An exposed leucine, next to a proline on a surface loop, marks this site on the Toprim domain of recombination protein RecR from Xanthomonas euvesicatoria pv. vesicatoria. An 87-residue minibinder covers that loop and a neighbouring target helix, mostly with its own first helix.

Target sequence: QQLCVVESPADRLAIEHATGYRGLYFILQGRLSPLDGIGPRELGLDRLGERLAAGEVTEMIIATNATVEGEATAHYLAQLARQHAVRPSRLAQGMP

Starting binder: QRMVTVEYEGERATLPEDYYQFYYFYWLAASRQYARENGGRLDSDEVFREIARKSDLPIVRVVFGALKDLYSFEEIIEKEEEEEAQQ

Predicted starting complex, target first:
């Protein structure tokens, strides 16, 4: 099954509107921000790791924004997916 | 859980390994963005200064300072080459 990781509910709505994707979503509780003390636990990544460990997900579509924080989060998410034998892919956010 | 200790200018910070990995990925992304804005050139001291200006947290200065001293432009390029080789 596919799991799409987004930064906000608005990003989920945008993907649902612009595409035919009807799989699962994981909405981050924020963005990676070491500058503000936001780390993996604050983003809910322990819960995401648990979902990946359950073996239900085969592909993670990483749809974070093209910002420093979004790209840093995407790198971490790709590593997390690979640790659970889940294929990571990157979706360019903001495409009309 | 595994802990990482880093040092910069005589100050130490200890943090979980997964949090350290976030700092590293942020450093990598910030360095790549700087290079894109500067014709492919990277000034690690300037990247660090920009990051340190944005936060008053002591741990930010210590961890990013240590990363600045540990990872040079050549090491960032080598990391990109390793990522390409995995394709």
């Amino acid at each position: 099954q596919q799991l799409c990781v987004v930064e906000s509910p608005a990003d989920r709505l945008a993907i649902e509107h612009a595409t035919g994707y009807r799989g699962l979503y994981f909405i981050l509780q924020g963005r990676l921000s070491p500058l503000d003390g936001i780390g993996p636990r604050e983003l809910g990544l322990d819960r995401l790791g648990e979902r990946l460990a359950a073996g239900e997900v085969t592909e993670m579509i990483i749809a974070t924004n093209a910002t420093v924080e979004g790209e840093a989060t995407a790198h971490y998410l790709a590593q997390l997916a690979r640790q659970h034998a889940v294929r990571p892919s990157r979706l360019a956010q903001g495409m009309p | 859980q595994r802990m990482v200790t880093v040092e910069y200018e005589g100050e130490r910070a200890t943090l979980p390994e997964d949090y350290y990995q976030f700092y590293y990925f942020y450093w990598l992304a910030a360095s790549r963005q700087y290079a894109r804005e500067n014709g492919g050139r990277l000034d690690s001291d300037e990247v660090f200064r920009e990051i340190a200006r944005k936060s008053d947290l002591p741990i930010v200065r210590v961890v990013f300072g240590a990363l600045k001293d540990l990872y040079s432009f050549e090491e960032i390029i080598e990391k990109e080459e390793e990522e390409e080789a995995q394709q």

All the structures and binding outcomes here are computed predictions, and none is measured. Each mutant is built on and compared with the best design so far, called the template.

## Q21E

For the Q21E mutant, predicted affinity holds steady. On binder helix 1, the glutamine rests against target Y76, whereas the glutamate hydrogen bonds to target Q79. The trade appears to be even, and the starting design remains the template.

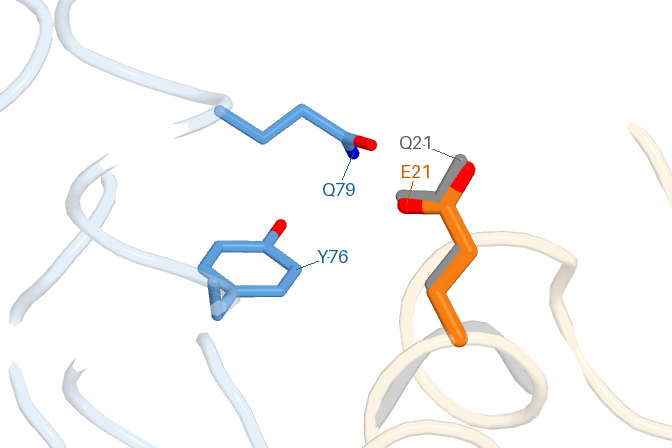
Q21E near target Y76 and Q79, with the old side chain gray, the new one orange and target residues blue. Here and below, any dashes link polar atoms that lie close in one sampled model; only those that persist from model to model count as bonds in the text.

## L57S

Relative to the template, L57S is predicted to bind about the same. This binder loop position loses its contact with target D36, while binder I51 and F64 lose theirs with target L35 and binder S55 loses its hydrogen bond to the L35 backbone. These interactions seem to contribute little. The replacement is not kept.

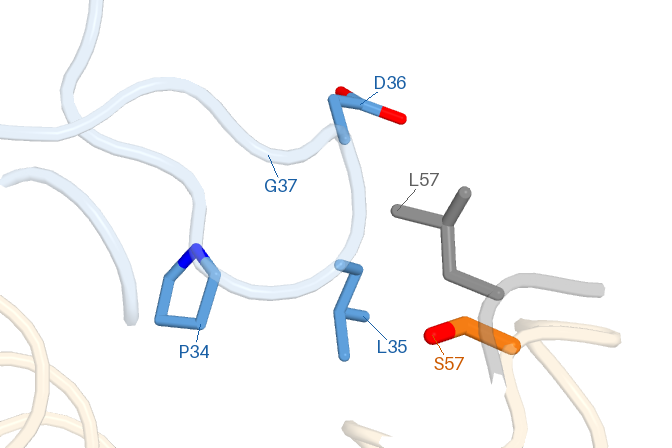
L57S beside target P34, L35, D36 and G37.

## A29M+R32L

As for A29M+R32L, the binder is predicted to bind about as well as before. On helix 1, A29 touches target V68 and A72, and methionine also reaches E71 and H75. Binder R32 only grazes H75, and leucine finds no steady partner. Their separate effects are unknown, and neither is kept.

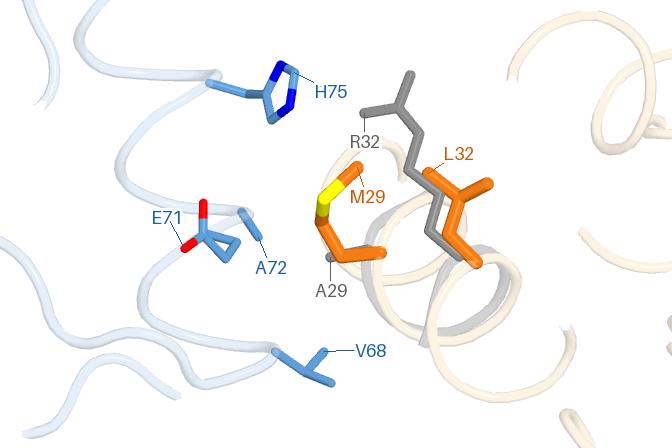
A29M+R32L with target V68, E71, A72 and H75.

## Y26I

For the Y26I mutant, predicted affinity declines sharply. Binder Y26, on helix 1, bridges P34 and L35 on the target loop and V68 and E69 on the target helix. With isoleucine, the binder cannot be placed reliably. A short, branched side chain presumably fails to span that gap, and tyrosine stays.

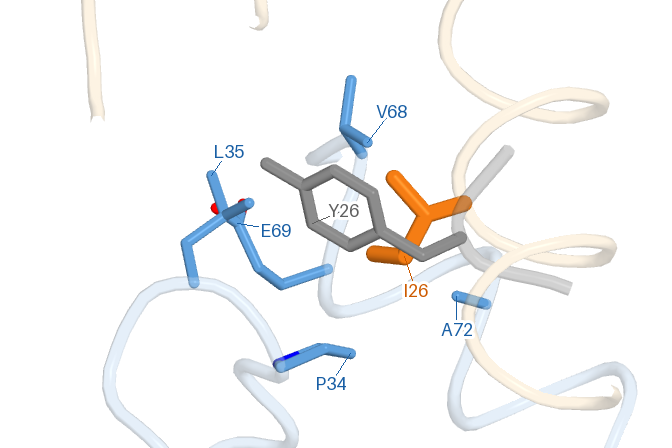
Y26I among target P34, L35, V68, E69 and A72.

## E83N

Relative to the template, E83N is expected to bind about the same. Glutamate on binder helix 4 only brushes target H75, and asparagine makes no lasting contact. Removing the charge seems to achieve little by itself, and the template is unchanged.

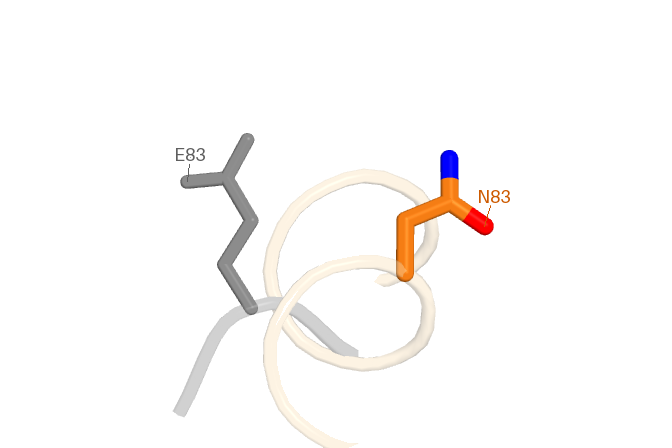
E83N, with the old binder laid onto the new pose and no target residue close enough to draw.

## Y26K

With Y26K, the binder ends up with far worse predicted binding. Tyrosine's contacts with the target loop and helix give way to a complex too uncertain to interpret. Lysine is long and could in principle pair with target E69, but like isoleucine it lacks a broad, flat ring, which is the likely problem. Y26 stays.

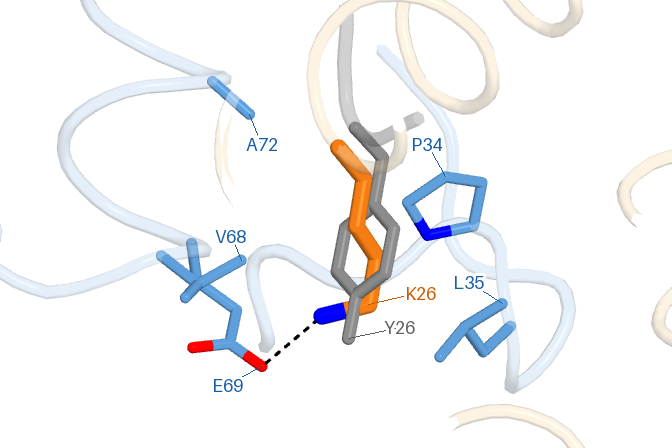
Y26K among target P34, L35, V68, E69 and A72.

## E83L

For the E83L mutant, predicted affinity improves. Leucine settles against target H75, which glutamate hardly reaches. Elsewhere on helix 4, binder E80 gains a hydrogen bond to H75, and binder Q86 gains one to target R82. Since asparagine makes no difference, nonpolar surface against the histidine ring is the likely benefit. This becomes the template.

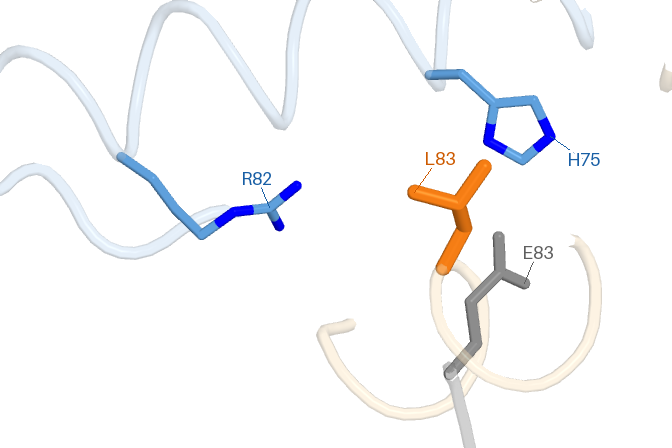
E83L with target H75 and R82, the old binder laid onto the new pose.

## E80I

Relative to the new template, E80I is predicted to bind better. This helix 4 position gives up its hydrogen bond to target H75, and isoleucine has no steady target partner, so the contacts don't explain the gain. It might ease repulsion within a very acidic stretch of the binder. E80I is carried forward alongside E83L.

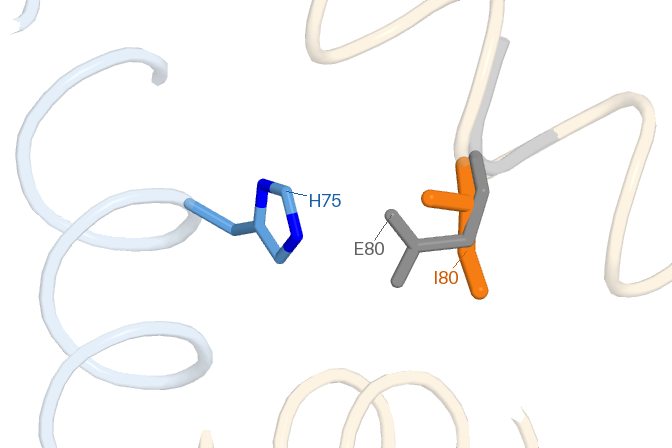
E80I near target H75.

## Q21M

As for Q21M, the binder is expected to bind about as well as before. In this template, Q21 lies against target Y76 and hydrogen bonds to Q79, while methionine merely skims Q79. Together with Q21E, this suggests a tolerant position. Glutamine stays.

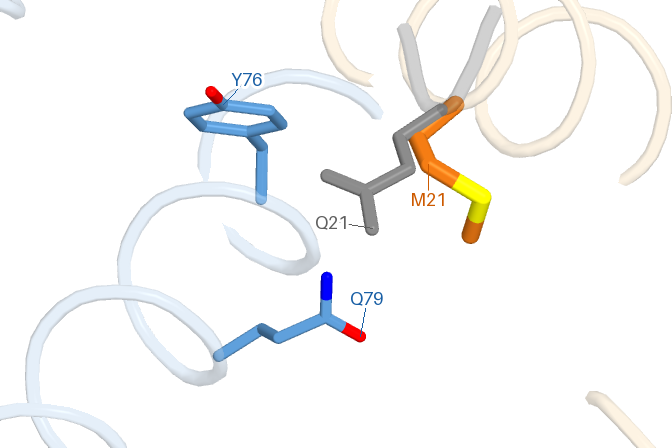
Q21M beside target Y76 and Q79.

## Y26F

For the Y26F mutant, computed affinity holds steady. Phenylalanine touches target P34, L35, V68, E69 and A72, just as tyrosine does in this template. Set against isoleucine and lysine, this implies that the aromatic ring matters and the hydroxyl is dispensable. The template keeps tyrosine.

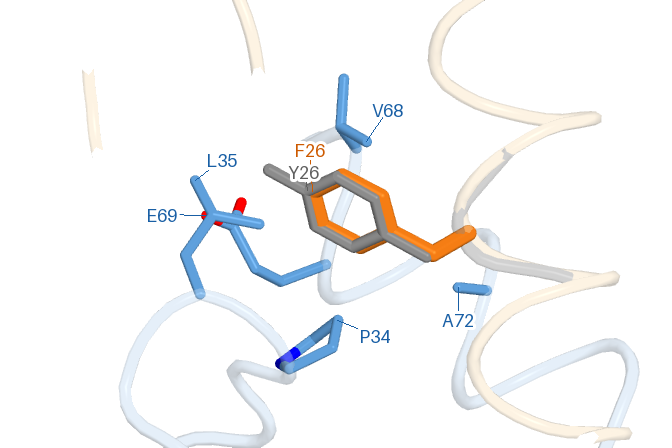
Y26F among target P34, L35, V68, E69 and A72.

## F22M

Relative to the template, F22M is predicted to bind better. On helix 1, phenylalanine contacts target L32, G39, P40 and Y76. Methionine keeps L32 and G39 and trades the others for P34, so its flexible chain may follow the target loop more comfortably.

The neighbours adjust too. Binder Y19 gains a hydrogen bond to the backbone of target R41, and binder A29 reaches target E71. Binder D18 loses a salt bridge to R41, while binder I51 and L57 lose contacts with the target loop. F22M joins the template.

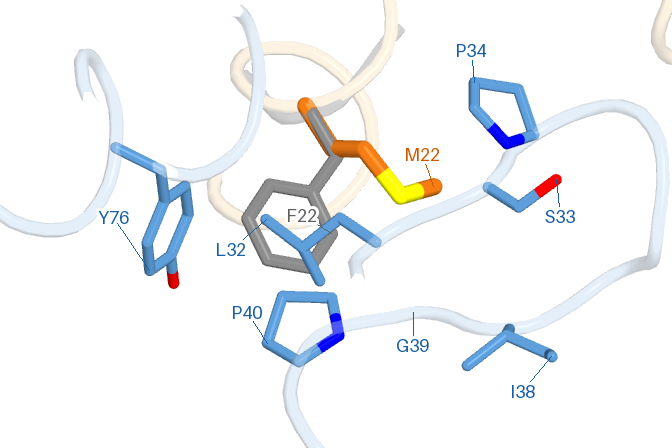
F22M with target L32, S33, P34, I38, G39, P40 and Y76.

## D18M

With D18M, modelled binding ends up about where it was. Aspartate on helix 1 touches target P40 and Y76, and methionine retains only P40. Binder Q1 gains a hydrogen bond to target R41, while binder Y19 and S55 lose theirs to the target backbone. These shifts may offset each other, and D18 stays.

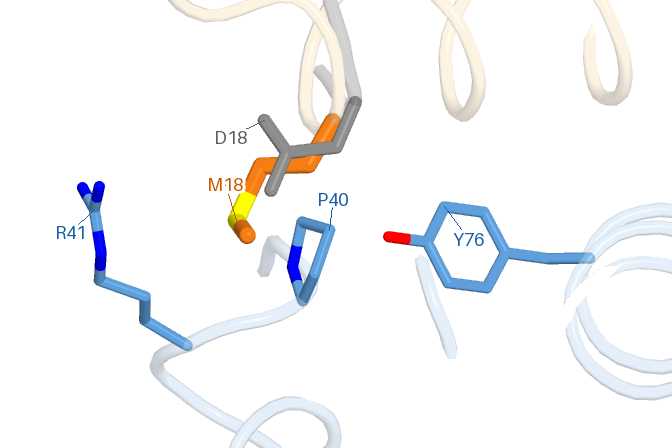
D18M near target P40, R41 and Y76.

## Y23F

For the Y23F mutant, predicted affinity is essentially unchanged. Either ring on helix 1 sits against target P34. Aromatic faces generally pair well with proline, and the hydroxyl appears to add little. The replacement is not kept.

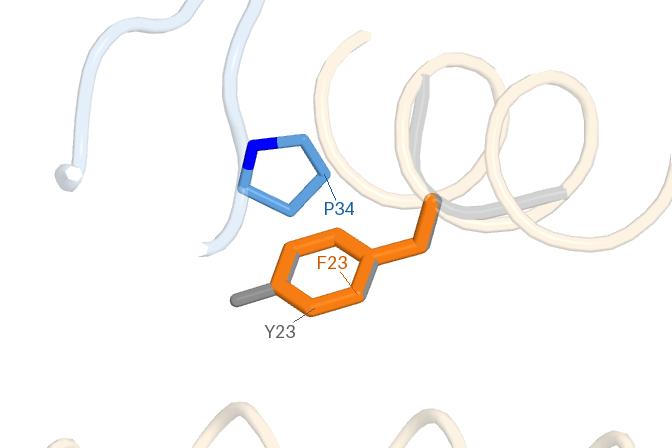
Y23F beside target P34.

## I51M

Relative to the template, I51M is expected to bind about the same. On helix 2, both side chains only graze target L35. Binder Y26 gains a hydrogen bond to target E69 and binder Q87 meets target A78, without evident benefit. Isoleucine stays.

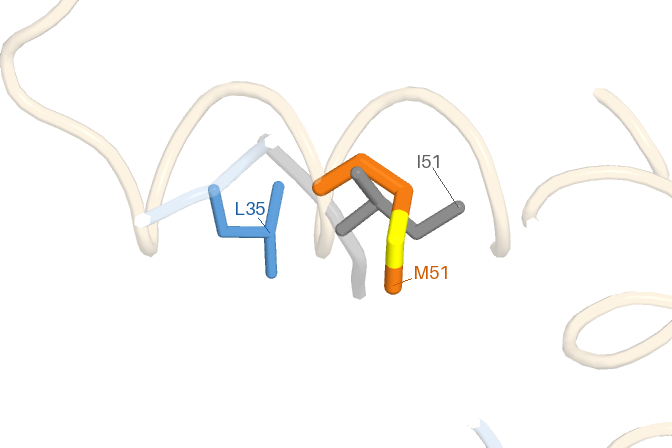
I51M near target L35.

## A35M+L83A

As for A35M+L83A, the binder ends up with better predicted binding. Position 35 on helix 1 has no steady target contact before or after. On helix 4, alanine still touches target H75 as leucine does, while binder Q86 loses a hydrogen bond to target R82. The contacts don't account for the gain, and neither replacement can be credited alone. Both enter the template.

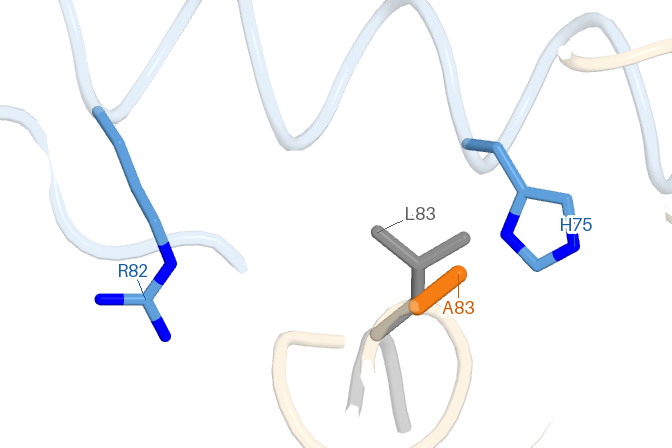
L83A with target H75 and R82.

## K54R

For the K54R mutant, predicted affinity holds steady. Lysine and arginine on helix 2 both lie against target L35, probably through the hydrocarbon portion of their side chains. The template keeps lysine.

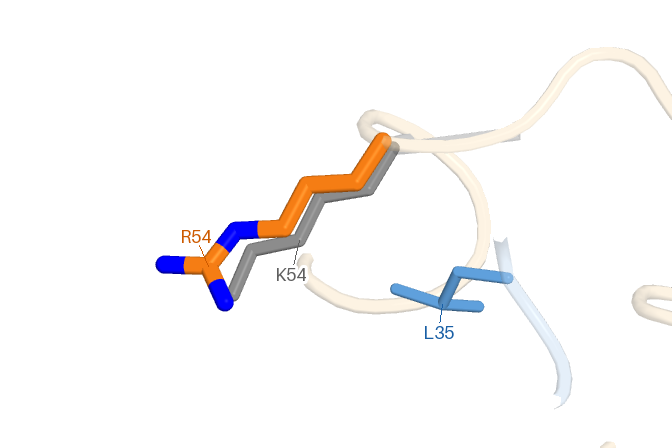
K54R beside target L35.

## The overall best design

The best design carries F22M+A35M+E80I+E83A. It is predicted to bind far better than the start, with a confidently modelled interface.

Final binder: QRMVTVEYEGERATLPEDYYQMYYFYWLAASRQYMRENGGRLDSDEVFREIARKSDLPIVRVVFGALKDLYSFEEIIEKIEEAEAQQ

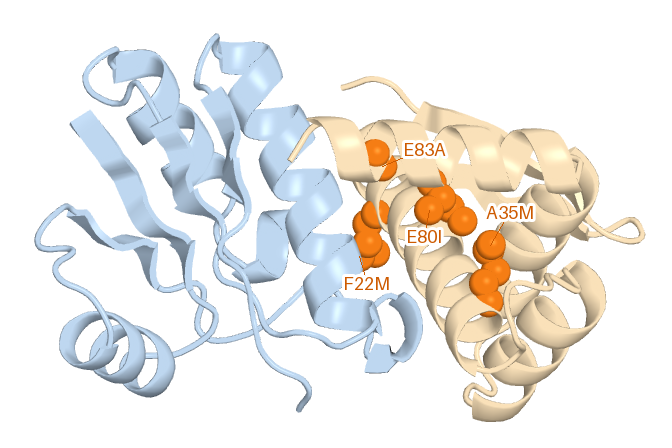
The final complex, with the target pale blue, the binder pale orange and side chains that differ from the start as orange spheres.

## What this target wants

The predictions favor an aromatic-rich helix lying between the target's P34–L35 loop and its helix around V68 to Q79. The clearest requirement is a ring at binder position 26, either tyrosine or phenylalanine. Methionine is preferred to phenylalanine at 22, and either ring serves at 23. Binder Y19 meets target G39 through E42, and binder F25 covers target A72, H75, Y76 and Q79, although neither position is varied here.

On binder helix 4, the predictions favor nonpolar residues over glutamate near target H75: isoleucine at 80, and at 83 either leucine or, together with M35, alanine. Binder positions 18, 21, 51, 54 and 57 tolerate the replacements tried but gain nothing from them. The predictions argue against judging a design by added contacts or hydrogen bonds alone, and above all against trading the ring at 26 for a branched aliphatic or charged side chain such as isoleucine or lysine.